Researcher: The target is 7,8-dihydroneopterin aldolase from Ectothiorhodospiraceae: MDTVFLREIRLETTIGVTAWERQVRQTLLLDLDLGTDTRPAAESDDIQAAVDYAAVARFVQALAAEGECQLLETLAEHIADELRTQFGLPWVRLRLSKSGILPQCRTVGICIERGEQP

The starting binder is a nanobody, numbered sequentially along its chain: EVQLVESGGGLVQPGGSLRLSCAASGYTVSTALNGWYRQAPGKGREFVAAIIWNGNTRYADSVKGRFTISRDNSKNTVYLQMNSLRAEDTAVYYCAAFVLDEEARRYWGQGTQVTVSS

Backbone model:
């Protein structure tokens, strides 16, 4: 099972339901695992055959910057759907994290997996 | 400055066809993610089709087999051929672009109305 991964992509977005949260941009951290067959790129040594992870990172940052979701769950679903449709990725797993919103814990987040692993 | 201008919308009977055009300026369509989205009254904007920089295409399940996205690099234009139109396809259709060598943002056209009614 081949994956390309990105860790701790910084997303700037408006998230949450309170009037205060709607007025500010917050930084979220995104971890991605992207299912892909890496053998064609390895066999050809051709960057065009490989997953362009720089484009992926910039794309998810664009999605977050556009977003005005209230819930982490909603934003996570949107990112997963767009990656699978726009980049043709058959499988994605992601973790979306927000820090400092509960006195009881340092970090809260959601982890979702969508699609069929190649 | 990136600009996207949609045209080709209109009123059509069920089972009919329309071809939407998106004239792009300020970037080269062959180096970007280009897509079509639609928004029906009272609903959110939904993905319809995409063509990525390597020419691969993706479609929402609801339009597969009926809609075809394409591009003409010499005219810097993206197209959506819509066949076998149904009442459910009634929406404002938006052209969108994610330009790989720009800021982390998507660009949107102003939209063109498609109405399918007998």
């Amino acid at each position: 099972m081949d994956t390309v991964f990105l860790r701790e992509i910084r997303l700037e977005t408006t998230i949450g339901v309170t009037a205060w949260e709607r007025q500010v941009r917050q930084t979220l951290l995104l971890d991605l695992d992207l299912g892909t067959d890496t053998r064609p790129a390895a066999e050809s040594d051709d960057i065009q055959a490989a997953v362009d992870y720089a484009a992926v990172a910039r794309f998810v940052q664009a999605l977050a910057a556009e977003g005005e979701c209230q819930l982490l769950e909603t934003l996570a679903e949107h990112i997963a759907d767009e990656l699978r449709t726009q980049f043709g990725l058959p499988w994605v797993r992601l973790r979306l994290s927000k820090s400092g919103i509960l006195p009881q814990c340092r970090t809260v987040g959601i982890c979702i997996e969508r699609g069929e692993q190649p | 400055e990136v600009q996207l201008v949609e045209s080709g919308g209109g009123l059509v009977q069920p089972g009919g066809s329309l071809r939407l055009s998106c004239a792009a300026s300020g970037y080269t369509v062959s180096t970007a993610l280009n897509g079509w989205y639609r928004q029906a009254p009272g609903k959110g904007r939904e993905f319809v089709a995409a063509i990525i920089w390597n020419g691969n295409t993706r479609y929402a399940d609801s339009v597969k087999g009926r809609f075809t996205i394409s591009r003409d690099n010499s005219k810097n234009t993206v197209y959506l051929q819509m066949n076998s139109l149904r009442a459910e396809d009634t929406a404002v259709y938006y052209c969108a672009a994610f330009v790989l060598d720009e800021e982390a943002r998507r660009y949107w056209g102003q939209g063109t109305q498609v109405t399918v009614s007998s």

Modeller: All structures and binding changes here are computed predictions, not measurements.

Researcher: Is E103Y with R106N predicted to enhance affinity, reduce it or leave it unchanged?

Modeller: To reduce it greatly. Binder Arg106 forms salt bridges with target Glu66 and Glu82, while binder Glu103 only grazes the target. The variant has no reliable pose, probably because neutral asparagine cannot replace those bridges.

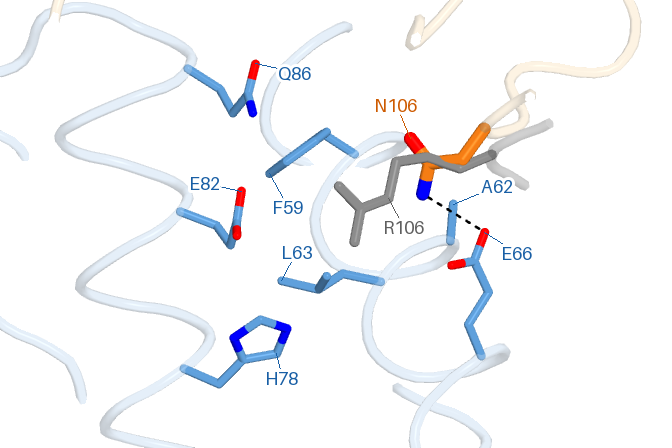
R106N near target Glu66 and Glu82, with the old side chain gray, the new one orange and target residues blue. Here and below, any dashes link polar atoms that lie close in one sampled model; the text follows the consensus of the predictions, so the two can differ.

Researcher: How would you classify F98Y with E102D: enhancing, neutral or detrimental?

Modeller: Strongly detrimental to predicted affinity. Binder Phe98 rests against target Arg58, Phe59 and Ala62, and binder Glu102 hydrogen-bonds to that arginine through its backbone. Tyrosine's hydroxyl may suit this largely nonpolar patch poorly, but there is no dependable pose to check.

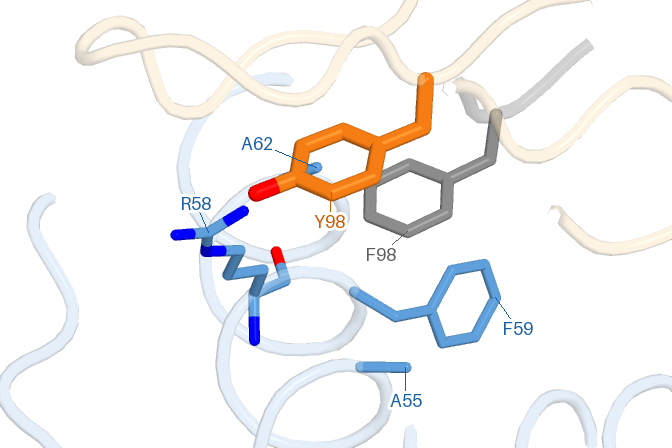
F98Y beside target Arg58, Phe59 and Ala62.

Researcher: Should the variant with L33F, R58L, L100I and R105K bind worse than the baseline?

Modeller: Yes, it is predicted to bind far worse. Binder Leu33, in CDR1, nestles against target Phe59, Gln86 and Phe87, where phenylalanine might be too bulky. The binder's own Arg58 hydrogen-bonds to the backbone of target Gly88, which a leucine side chain cannot do. The variant's placement is uncertain, so neither explanation is established.

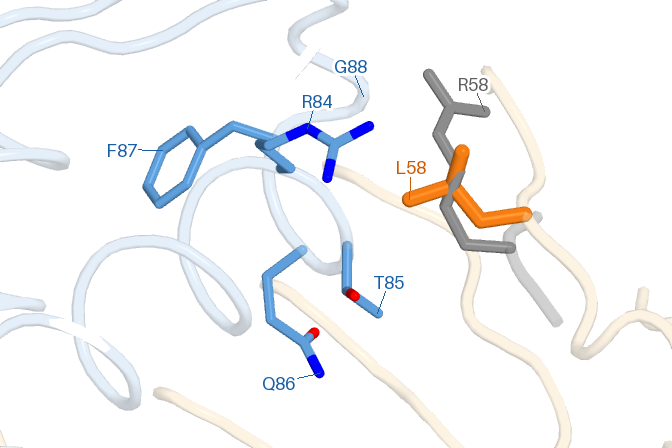
Binder R58L near target Thr85 and Gly88.

Researcher: Any binding benefit from F98Y with D101E?

Modeller: None, it is a large predicted liability. Binder Asp101 only brushes target Arg58, and glutamate keeps its charge. Suspicion therefore falls on the tyrosine, though no trustworthy pose emerges.

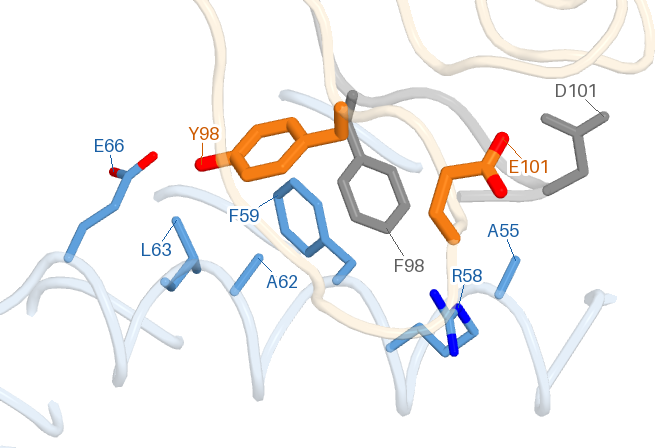
F98Y and D101E with target Arg58, Phe59 and Ala62.

Researcher: Which affinity category fits F98N with L100G?

Modeller: Sharply affinity-reducing, by prediction, with no settled pose. Asparagine removes the ring lying against the target helix. Binder Leu100 bonds to target Arg58 through its backbone, which glycine retains, but the extra flexibility could loosen CDR3.

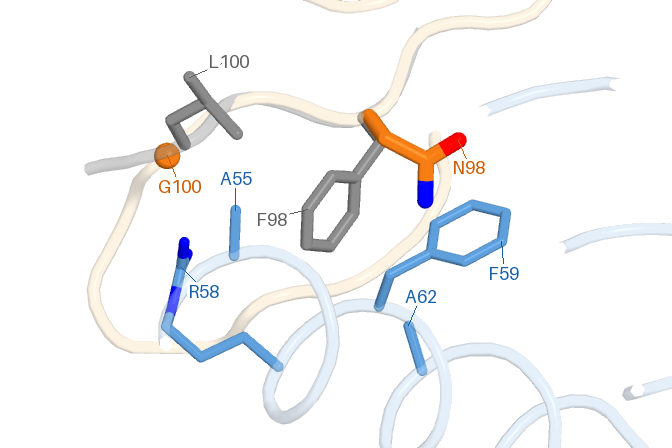
F98N and L100G laid onto the baseline pose, near target Arg58 and Phe59.

Researcher: Is L100D with R106S enhancing, neutral or detrimental?

Modeller: Highly detrimental in the model. Serine cannot reproduce binder Arg106's pairing with the target glutamates, and aspartate adds negative charge to the same loop. The lost bridges are a plausible cause, though the new contacts are unknown.

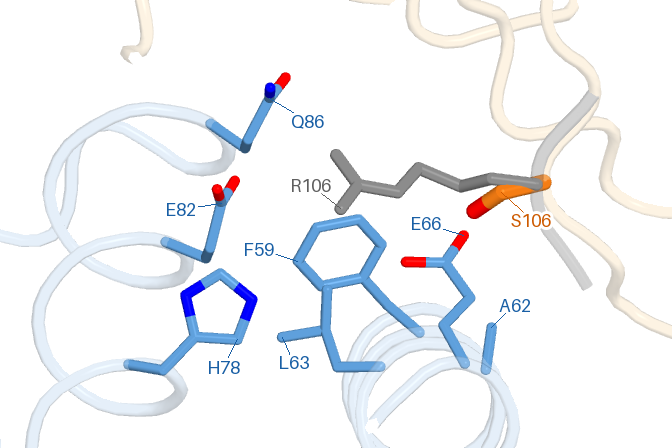
R106S laid onto the baseline pose, near target Glu66 and Glu82.

Researcher: In deciding what to keep, should we expect weaker binding from I52L with R58N?

Modeller: No, predicted binding improves, and this becomes the baseline. In CDR2, binder Asn58 hydrogen-bonds to the backbone of target Gln86, replacing arginine's contacts with target Thr85 and Gly88. The shorter polar side chain may fit this helix end better. Binder Leu52 lightly touches target Gln86 and now Phe87, and binder Trp53 gains contact with target Asp52. Binder Val99 and Leu100 lose their backbone bonds to target Arg58.

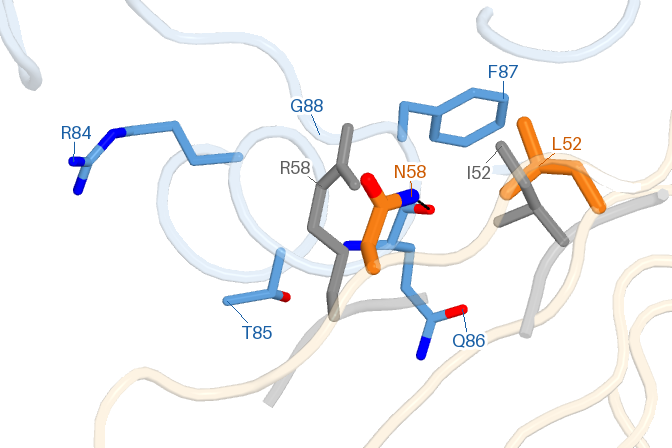
R58N and I52L beside target Gln86, Phe87 and Gly88.

Researcher: Does binding benefit from L52S with A104D?

Modeller: No, the pair is a predicted liability. Binder Asp104 gains a salt bridge to target Arg58, which alanine hardly reached. However, binder Ser52 no longer touches target Phe87, binder Asn58 moves its bond from target Gln86 to Arg84, and framework Tyr37 and Phe47 lose some packing. Those changes appear to outweigh the new bridge.

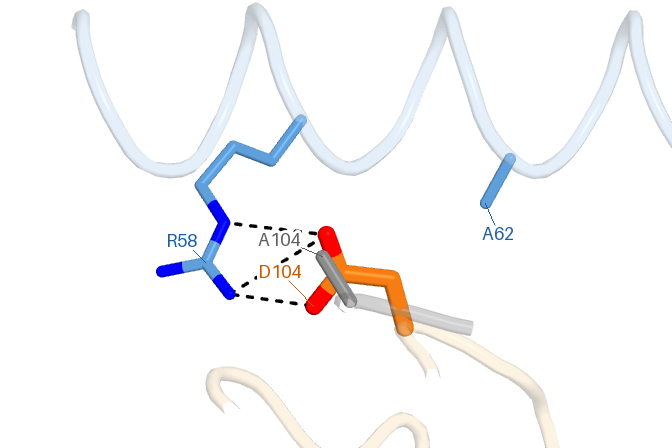
A104D with target Arg58 and Ala62.

Researcher: How would you categorise L52M with F98N?

Modeller: As strongly affinity-reducing in the prediction. Binder Leu52 makes only glancing contacts, so exchanging binder Phe98's well-packed ring for a polar amide seems the likelier reason that no convincing pose appears.

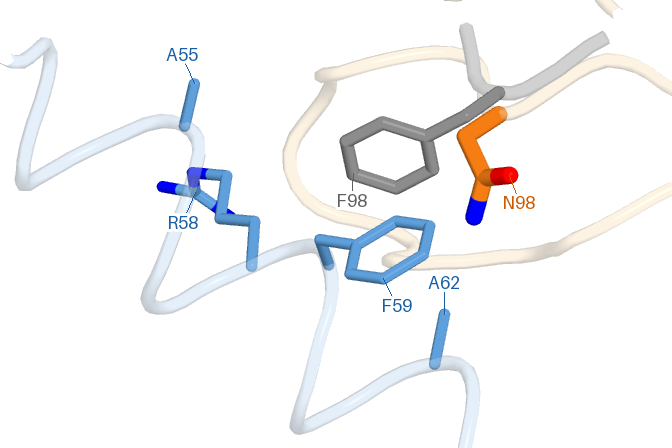
F98N near target Arg58, Phe59 and Ala62.

Researcher: Classify W53Y, N58D, D101Y and R105N together.

Modeller: Very detrimental to modelled affinity. Binder Trp53 covers target Asp52, Ala55 and Phe87, and binder Asn58 bonds to the backbone of target Gln86. Aspartate lacks asparagine's hydrogen-bond donor, which may matter, but four mutations and an unresolved pose leave the cause open.

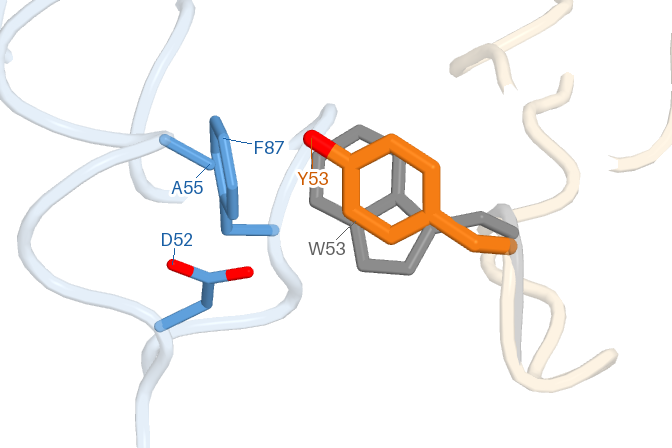
W53Y laid onto the baseline pose, with target Asp52, Ala55 and Phe87.

Researcher: Should L33M with R106L bind worse than the baseline?

Modeller: Yes, much worse by prediction, and it cannot be placed reliably. Leucine offers no charge to target Glu66 and Glu82. Flexible methionine may also fit target Gln86 and Phe87 less neatly than binder Leu33 does.

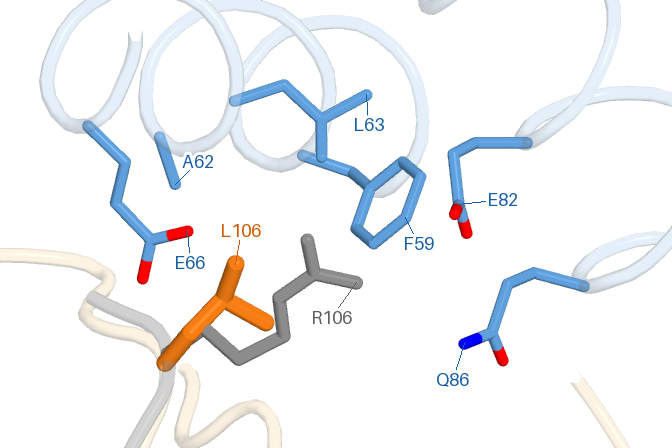
R106L near target Glu66 and Glu82.

Researcher: Any gain from F98Y with D101S?

Modeller: None, predicted binding is weaker. Binder Tyr98 keeps phenylalanine's packing partners, so tyrosine can be accommodated here. Binder Ser101 loses the backbone bond that Asp101 makes to target Arg58 in this baseline, and new packing between binder Ala104 and target Ala62 apparently does not compensate.

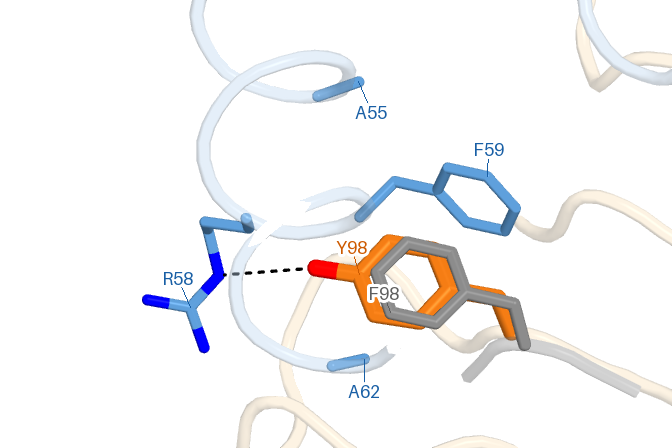
F98Y with target Ala55, Arg58, Phe59 and Ala62.

Researcher: Which category fits N34I, F98T, E102D and A104P together?

Modeller: Affinity-enhancing in the model, so all four join the baseline. Binder Thr98 keeps only the packing against target Phe59, while binder Pro104 takes over target Arg58 and Ala62 and may stiffen CDR3. Binder Asp102 makes a salt bridge to target Arg58 in place of a backbone bond, and binder Leu100 now leans on that arginine. Binder Ile34 just reaches target Gln86. The loop seems to share out the ring's former job, though no single mutation can take the credit.

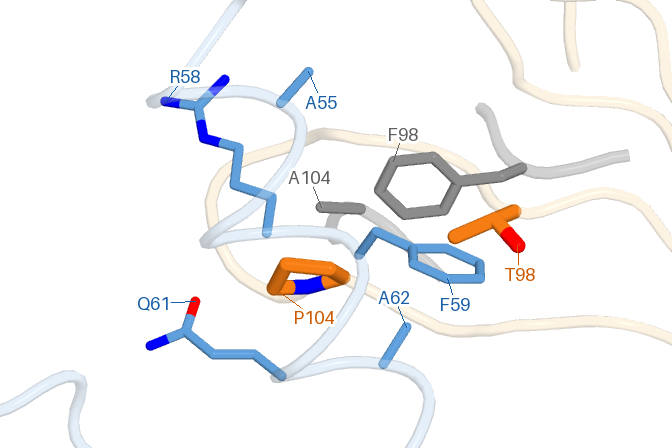
F98T and A104P beside target Arg58, Phe59 and Ala62.

Researcher: How do you classify L33N, L52Q, R105T and R106L together?

Modeller: Severely detrimental to computed affinity, with no credible pose. Binder position 33 turns polar beside target Phe59 and Phe87, and position 106 loses its charge. Both are likely costs, and shortening binder Arg105 may also sacrifice its contact with target Ala65.

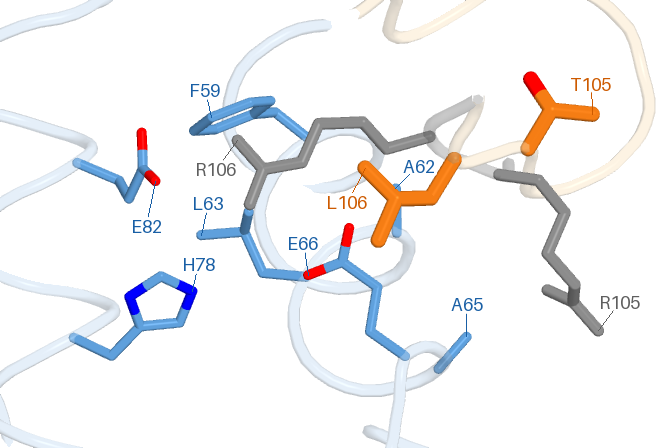
R106L and R105T laid onto the baseline pose, near target Ala65, Glu66 and Glu82.

Researcher: Would T28P with W53P bind worse than the baseline?

Modeller: No, it is expected to bind better, and both are kept. Neither proline contacts the target steadily, and binder Trp53's packing disappears, while binder Leu52 settles against target Phe87. The contacts alone do not explain the gain. The prolines might favor useful loop shapes.

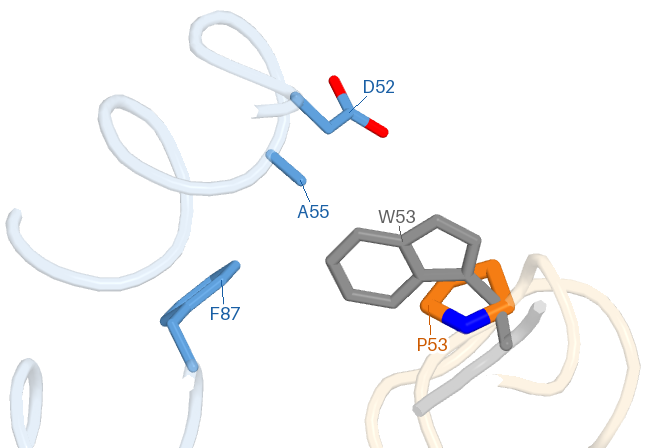
W53P with target Asp52, Ala55 and Phe87.

Researcher: Is there a binding benefit from L33V with D101W?

Modeller: No, a large predicted loss. The shorter binder Val33 keeps target Gln86 but loses Phe59 and Phe87, while binder Trp101, like aspartate, only skims target Arg58. The binder shifts, gaining some contacts but separating its Tyr37 from target Glu82 and losing its Phe47 packing against target Gln86. Leucine's reach may help hold the orientation.

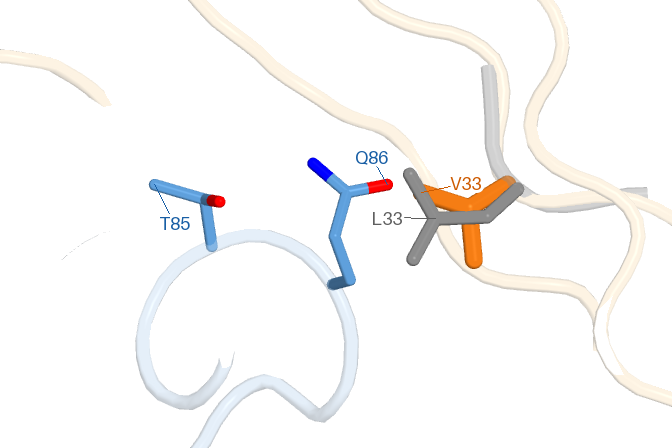
L33V near target Thr85 and Gln86, with the baseline binder laid onto the variant's pose.

Researcher: Which design is best overall?

Modeller: The one carrying T28P, N34I, I52L, W53P, R58N, F98T, E102D and A104P. Its interface is modelled confidently, and it is predicted to bind far better than the start: EVQLVESGGGLVQPGGSLRLSCAASGYPVSTALIGWYRQAPGKGREFVAAILPNGNTNYADSVKGRFTISRDNSKNTVYLQMNSLRAEDTAVYYCAATVLDDEPRRYWGQGTQVTVSS

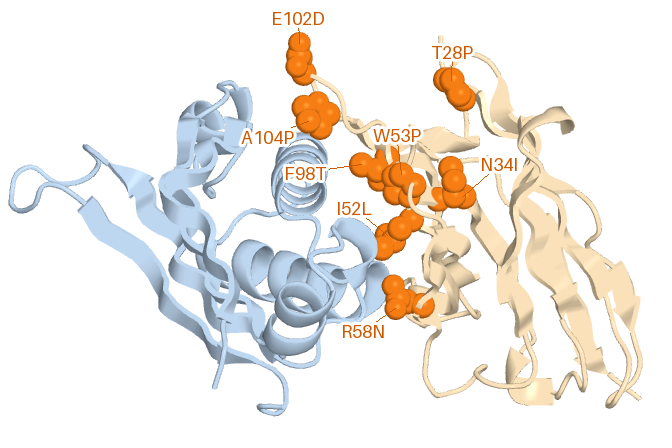
The final complex, with the target pale blue, the binder pale orange and side chains that differ from the start as orange spheres.

Researcher: What does this target want from a binder?

Modeller: The predictions favor arginine at binder position 106, pairing with target Glu66 and Glu82, and leucine at 33, against target Phe59, Gln86 and Phe87. Every variant replacing either fares far worse, although always alongside other mutations.

They also favor keeping the framework aromatics, with binder Tyr37 hydrogen-bonding to target Glu82 and Gln86, and binder Phe47 against target Thr85 and Gln86. In CDR2, nonpolar Leu52 meets target Phe87 and Asn58 offers an amide to the target backbone, while position 53 needs no ring.

In CDR3, they favor surrounding target Arg58 with acidic Asp102 and nonpolar Leu100 and Pro104, a setting in which small Thr98 suffices. They argue against the combinations containing tyrosine or asparagine at binder position 98, and against gaining a salt bridge at the expense of framework packing.